Mutational analysis of a minibinder against Cmr5

The target was the bacterial CRISPR type III-B/RAMP module-associated protein Cmr5.

Target sequence: MKLDFLNGMKDPYLATTEGRGVFLSGVVLGVLAVVQTPPGSSIDAAPIYKQLNFGRMQRRDIRGHISKAAKLIDIYVKNMGRDDASGAKQEAFGGIIKCVNLAEKLKAIAAEAGEMLLTCGERDLGVDGNFVFSVAFLNAEKYFWKLFKKAEEE

Starting binder sequence: MSEEEIREAIRALADEMERDHPLIDAQKPLEEHGGRVRNRVRFLAMGRRYFSPEGVALIERLERELQ

Co-folded model of the target and the binder:
Amino acid sequence: MKLDFLNGMKDPYLATTEGRGVFLSGVVLGVLAVVQTPPGSSIDAAPIYKQLNFGRMQRRDIRGHISKAAKLIDIYVKNMGRDDASGAKQEAFGGIIKCVNLAEKLKAIAAEAGEMLLTCGERDLGVDGNFVFSVAFLNAEKYFWKLFKKAEEE
Amino acid sequence: MSEEEIREAIRALADEMERDHPLIDAQKPLEEHGGRVRNRVRFLAMGRRYFSPEGVALIERLERELQ
């Protein structure tokens, strides 16, 4: 898992352990929200999306969401695509559904995020943390591939 | 400000962030949070650190217009 592309974002917060932990939390939860989204629905239909309080989250909220999601990764990935009679999920999940070891990669992100967030205090995430989380969550597929991609790409 | 002027201002702010911070993709958060214009402006305001003084002034004007 490679975090060096975050240096290109030119954001001092993303150079900190907290900022990276928040970013990785957004990525893992965002990919899981995509997996949870019913065919033909937007991401706001995902249970994970509905449990989030965008803009007002605290560090303990994110840690709790990560801990809960980590326990369910295998179930979510195992059920991905099984109820898709229309094929709409296969088109939406095209790259993610074909990801080798998706569950293991998601668990690695969740573990790293949890470790990084353990070193932080319990105060509010603040404006910077909530912004970073929103960006990471809603662009999670794009950043997921950057975390595991070897070839340099802009 | 008219609705068109507000839309153009939001687009200009998103373009500024994309230009100066190209790996931050504000378009999807603006689409997903932004069924209402107030939510789009709130999201941009959370990212005010990434904007020029001119961008921050525009954000603050949008906040006043949408109170």

All structures and outcomes described here were computed predictions, and none was measured experimentally.

The first candidate carried p.Phe43Tyr in binder helix 3, where the phenylalanine had rested on target Phe131 and Val135. The target was predicted to find it a looser partner than the starting binder, which remained the working design. No reliable pose emerged, although an added hydroxyl could plausibly have been costly against this nonpolar surface.

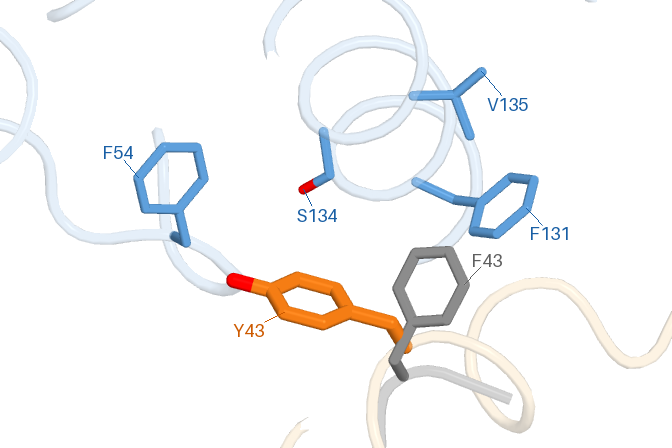
The p.Phe43Tyr site, with the old side chain in gray, the new one in orange, and target Phe54, Phe131, Ser134 and Val135 in blue. Dashes in these pictures mark polar contacts in a single prediction; the text goes by what most predictions agree on, which may be fewer bonds.

In binder helix 2, p.Pro29Val replaced a proline lying against target Val135 and Leu138. Predicted affinity rose sharply, and this candidate became the working design. Val29 touched only Leu138, while binder Leu23 gained contacts with target Lys142 and Lys146, and binder Ile24 and Asp25 lost some of theirs. These mixed changes did not explain so large a gain, which may have come from relieving proline's constraint on the helical backbone.

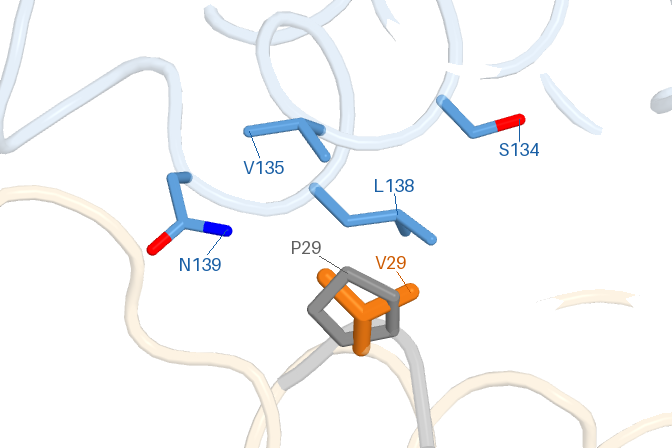
The p.Pro29Val site with target Ser134, Val135, Leu138 and Asn139.

The mutation p.Leu23Glu altered a binder loop residue that had touched target Phe5, Gly8, Met9 and Lys146 and made backbone hydrogen bonds to Lys142 and Tyr143. The target was expected to be bound less well than by the working design, and the mutation was dropped. Glu23 kept the backbone bonds and the Met9 contact and formed a salt bridge with Lys146, which apparently did not repay the lost nonpolar packing.

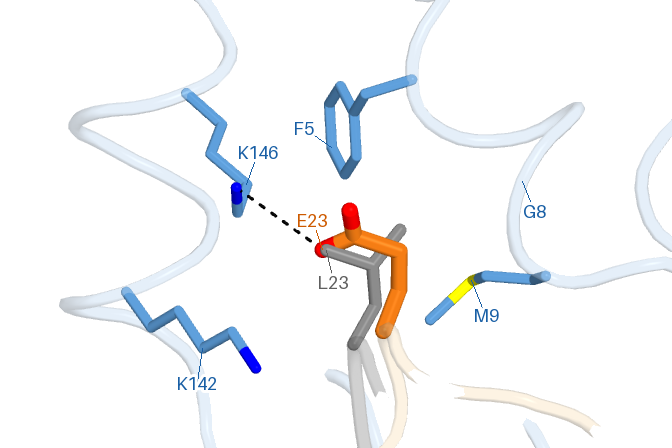
The p.Leu23Glu site with target Phe5, Gly8, Met9, Lys142 and Lys146.

With p.Leu23Trp, an aromatic side chain replaced the same leucine beside target Phe5, Gly8, Met9 and Lys146. This candidate was expected to bind far more weakly than the working design and was set aside. Trp23 lay against target Met9, Leu14 and Val135 and lost the backbone bond to Lys142, while binder His21 and Ile24 both lost their contacts with Met9. The bulky ring probably disturbed the seating of the loop.

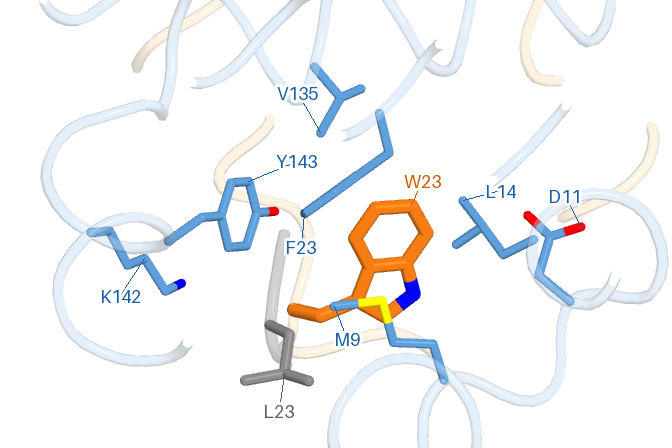
The p.Leu23Trp site with target Met9, Leu14, Val135, Lys142 and Tyr143.

Further along the binder loop, p.Asp25Glu lengthened a residue that had made a backbone hydrogen bond to target Asn139. The modelled association was strongly disfavored relative to the working design, so Asp25 stayed. Glu25 formed a salt bridge with target Lys142, but the Asn139 bond disappeared, as did the backbone bond from binder Leu23 to Lys142. The loop's backbone contacts seemed to matter more than an added charge pair.

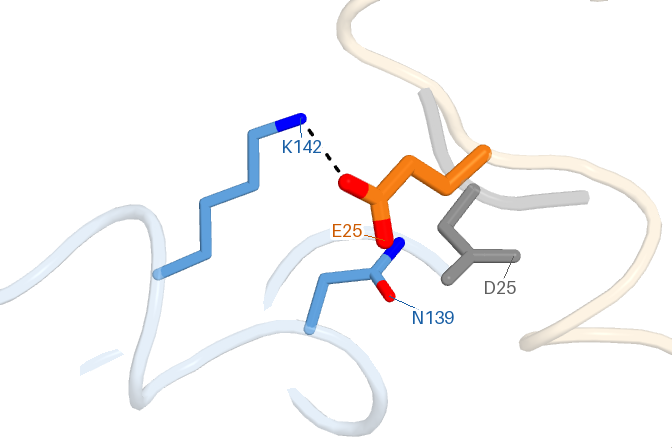
The p.Asp25Glu site with target Asn139 and Lys142.

The next candidate, p.Leu23Asp, put a short acid where the loop leucine had met target Phe5, Gly8, Met9 and Lys146. All told, it was predicted to bind more weakly than the working design and was not kept. Asp23 retained the backbone bonds and paired with Lys146, and binder His21 reached target Lys10, but the leucine's packing was gone. As with glutamate, charge appeared a poor substitute for hydrophobic contact.

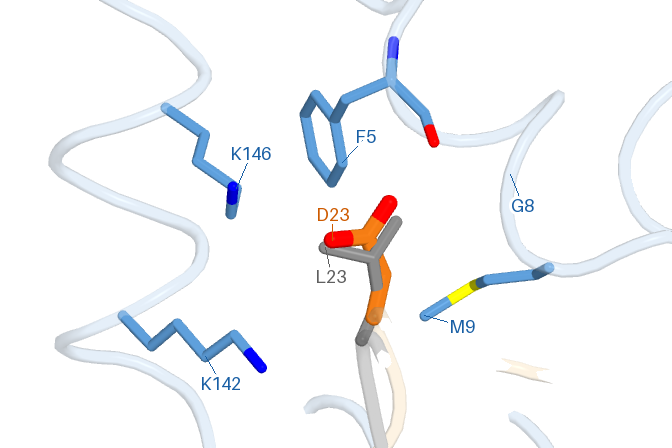
The p.Leu23Asp site with target Phe5, Gly8, Met9, Lys142 and Lys146.

In binder helix 3, p.Arg49Glu reversed the charge of a residue that had formed salt bridges with target Asp11 and Asp128. The target was predicted to find this candidate a much looser partner, and the working design was unchanged. The complex could not be modelled with confidence, but repulsion between the glutamate and the target aspartates was a likely cause.

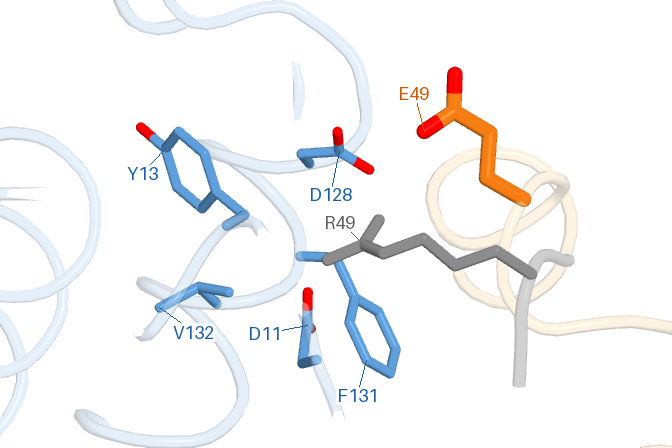
The p.Arg49Glu site with target Asp11, Tyr13, Asp128 and Phe131.

The mutation p.Glu32Asn changed a residue of binder helix 2 that had touched target Ile43 and Leu138 and made a backbone hydrogen bond to target Tyr49. Computed affinity stayed about level, and the working design kept Glu32. Asn32 preserved the Tyr49 and Leu138 contacts but lost Ile43, while binder Lys28 gained a hydrogen bond to the Leu138 backbone. The negative charge therefore seemed dispensable.

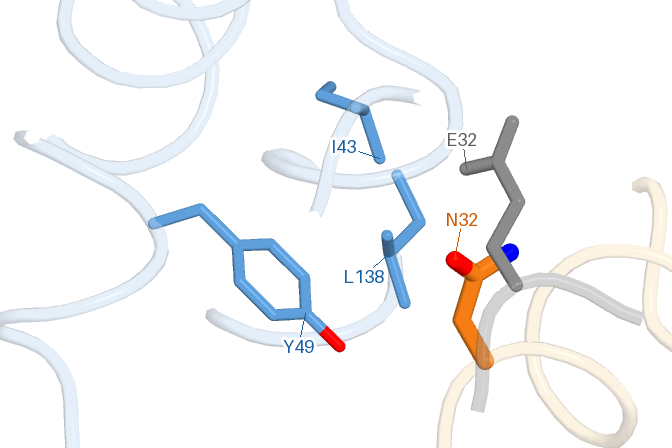
The p.Glu32Asn site with target Ile43, Tyr49 and Leu138.

With p.Arg49Asn, a short neutral amide replaced the binder arginine that had bridged target Asp11 and Asp128. The target was expected to be bound less well than by the working design, so the arginine was retained. Asn49 made only a hydrogen bond to Asp128. Since removing the positive charge cost less than reversing it, this acidic patch probably favored a cationic partner.

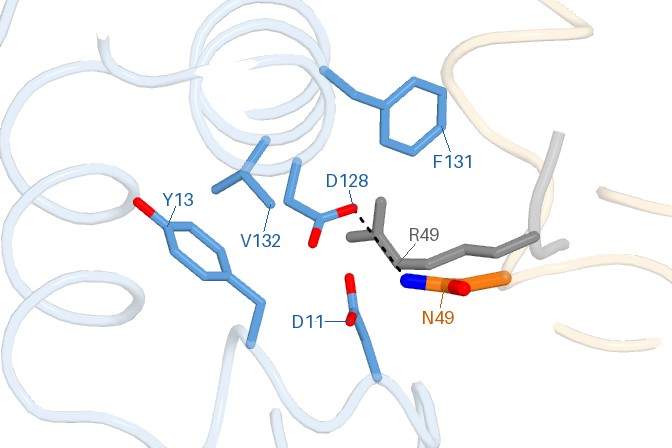
The p.Arg49Asn site with target Asp11, Tyr13, Asp128 and Phe131.

In binder helix 2, p.Val29Ile enlarged the valine that had contacted target Leu138. This candidate was expected to bind more tightly than the working design and took its place. Ile29 reached target Val135 and Asn139 as well as Leu138, suggesting that the extra carbon filled available space. Elsewhere, binder His33 gained a hydrogen bond to target Tyr49 as binder Glu32 lost its own, and binder Met46 met target Asn130.

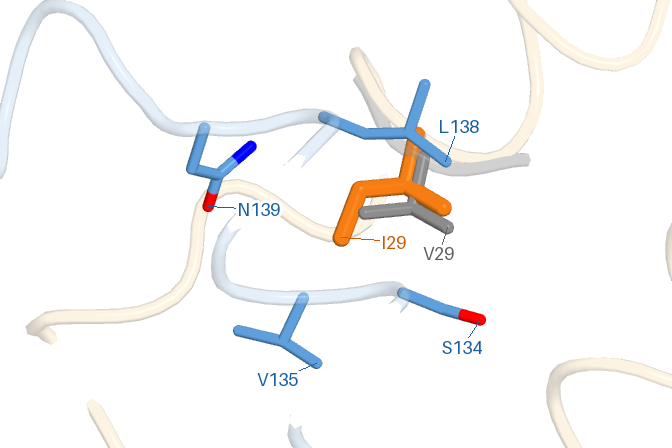
The p.Val29Ile site with target Ser134, Val135, Leu138 and Asn139.

The mutation p.His21Phe replaced a binder loop histidine that had hydrogen bonded to the backbone of target Met9. The computed association was disfavored relative to the working design, and His21 was kept. Phe21 merely grazed target Lys10, and binder Glu32 lost contact with target Leu138. The likely reason was that a phenyl ring could not supply the histidine's hydrogen bond.

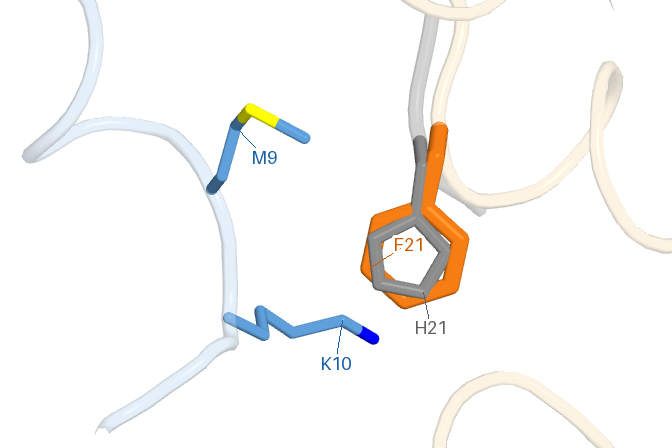
The p.His21Phe site with target Met9 and Lys10.

Also in the binder loop, p.Ile24His exchanged an isoleucine nestled against target Met9 and Val135. Overall, the candidate was predicted to bind far more weakly than the working design and was discarded. Its placement on the target was too uncertain to assign contacts, though a polar ring may have fitted poorly between these hydrophobic side chains.

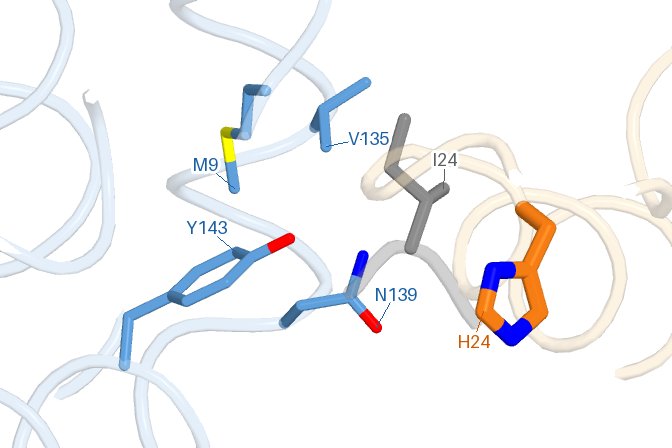
The p.Ile24His site with target Met9, Val135, Asn139 and Tyr143.

The candidate carrying p.Asp25Gln had a longer, neutral residue in place of the loop aspartate with its backbone bond to target Asn139. The target was predicted to find it a far looser partner than the working design, which stood. No dependable pose was obtained. Because glutamate had also fared badly while keeping the charge, the short aspartate side chain may have helped to shape the loop.

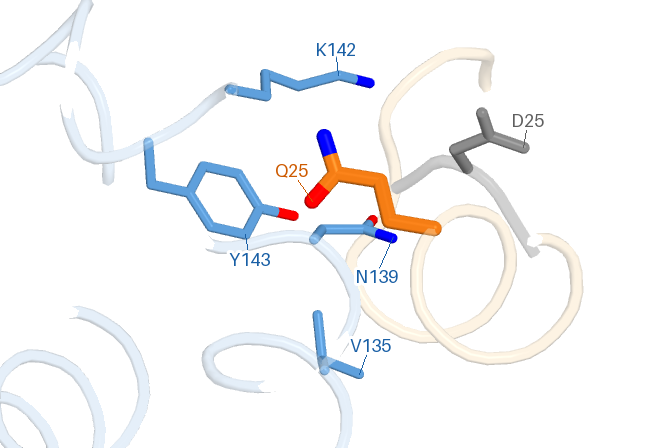
The p.Asp25Gln variant laid onto the earlier design's pose, with target Val135, Asn139, Lys142 and Tyr143.

In binder helix 2, p.His33Leu replaced a histidine that had hydrogen bonded to target Tyr49 and leaned on Leu138. Predicted affinity rose, and the mutation joined the working design. Leu33 gave up that bond but lay against both target Phe54 and Leu138, while binder Glu32 regained its backbone bond to Tyr49 and left Leu138. An aliphatic side chain presumably suited this hydrophobic patch better.

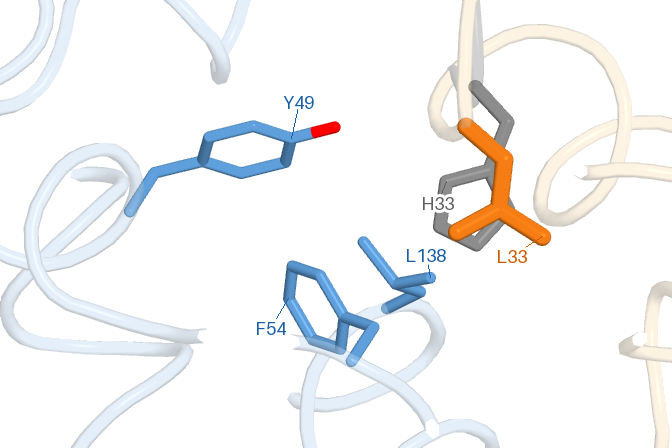
The p.His33Leu site with target Tyr49, Phe54 and Leu138.

The mutation p.Met46Ser shortened a residue of binder helix 3 that had spanned target Gly55, Val127, Asn130 and Phe131. The target was expected to be bound about as well as by the working design, which retained Met46. Ser46 touched only Phe131, so the contacts did not explain the level result; the methionine's wider reach may have contributed little.

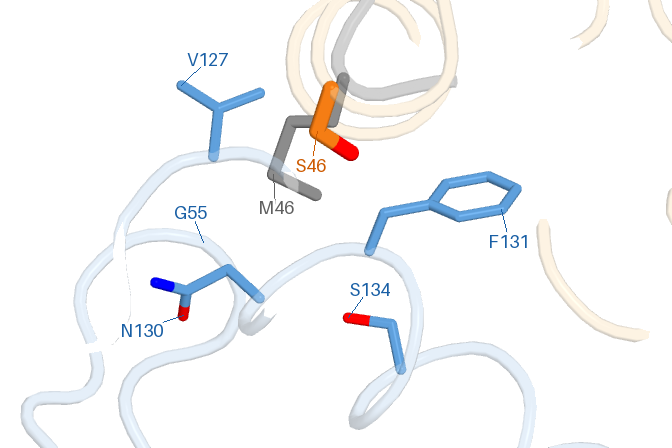
The p.Met46Ser site with target Gly55, Val127, Asn130 and Phe131.

With p.Leu23Ile, an isomer replaced the binder loop leucine that had touched target Phe5, Gly8, Met9 and Lys146. This candidate was expected to bind about as tightly as the working design and was not adopted. Ile23 rested on target Phe5, Met9 and Tyr143, keeping the backbone bond to Tyr143 but not that to Lys142. A medium-sized aliphatic side chain seemed sufficient, whichever way it branched.

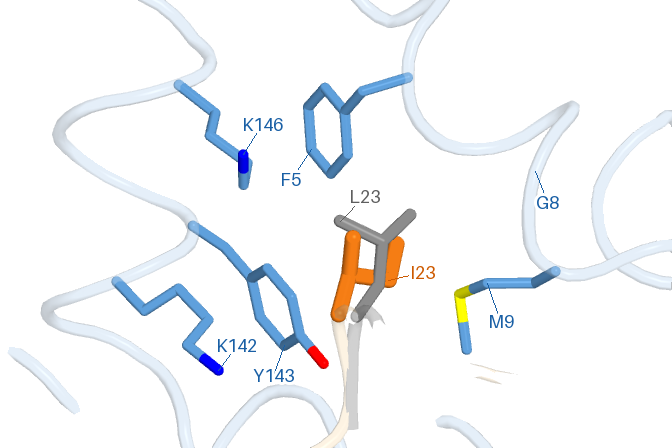
The p.Leu23Ile site with target Phe5, Gly8, Met9, Lys142, Tyr143 and Lys146.

The mutation p.Ile24Thr placed a smaller, polar residue where the binder isoleucine had contacted target Met9 and Val135. The modelled association was disfavored relative to the working design, and Ile24 stayed. Thr24 kept Val135 and made a backbone bond to target Asn139 but lost Met9. Among other shifts, binder Asp25 traded its Asn139 bond for a salt bridge with target Lys142, and binder Ile29 no longer touched Asn139. Together with the histidine result, this suggested a need for nonpolar bulk at position 24.

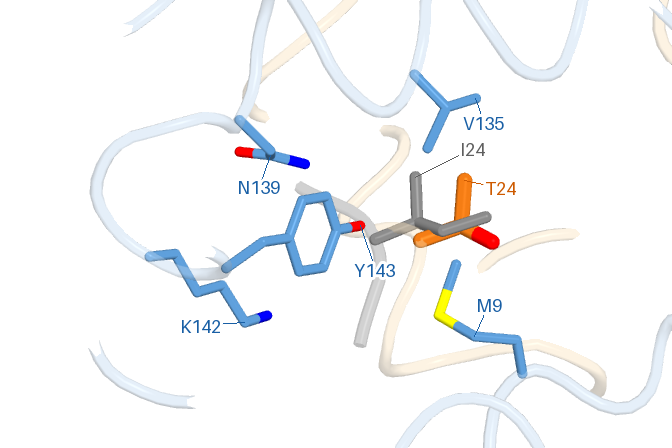
The p.Ile24Thr site with target Met9, Val135, Asn139 and Lys142.

The best design overall carried p.Pro29Ile, reached by way of valine, and p.His33Leu. It was predicted to bind far better than the starting binder, and its interface was modelled with confidence.

Final binder sequence: MSEEEIREAIRALADEMERDHPLIDAQKILEELGGRVRNRVRFLAMGRRYFSPEGVALIERLERELQ

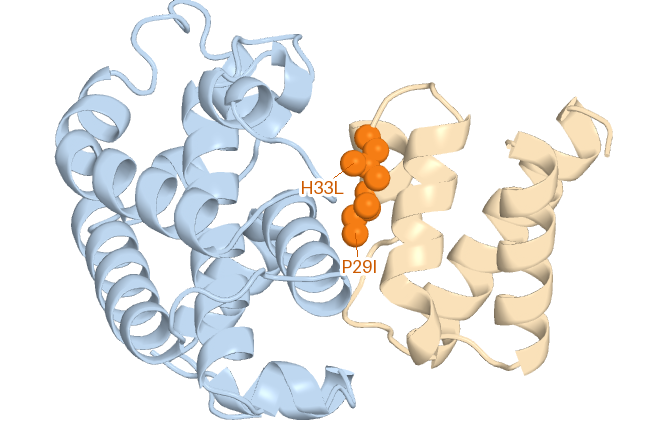
The whole final complex, with the target in pale blue, the binder in pale orange, and the side chains introduced by p.Pro29Ile and p.His33Leu as orange spheres.

Taken together, the predictions favored a binder that covered the hydrophobic surface around target Phe54, Val135 and Leu138 with aliphatic side chains: isoleucine over valine, and either far over proline, at binder position 29, and leucine over histidine at 33. Against target Phe131 and Val135, they preferred phenylalanine to tyrosine at binder position 43. In the binder loop they favored leucine or isoleucine at 23 and isoleucine at 24, both against target Met9. The preferred polar residues were binder His21 for the backbone of target Met9, binder Asp25 beside target Asn139, and binder Arg49 for target Asp11 and Asp128. Binder positions 32 and 46 tolerated the smaller polar residues tried there.

The predictions argued against acids or tryptophan at binder position 23, polar residues at 24, longer side chains at 25, phenylalanine at 21, and loss or reversal of the positive charge at 49. New salt bridges to target Lys142 or Lys146 did not appear to compensate for lost packing or backbone hydrogen bonds in the binder loop.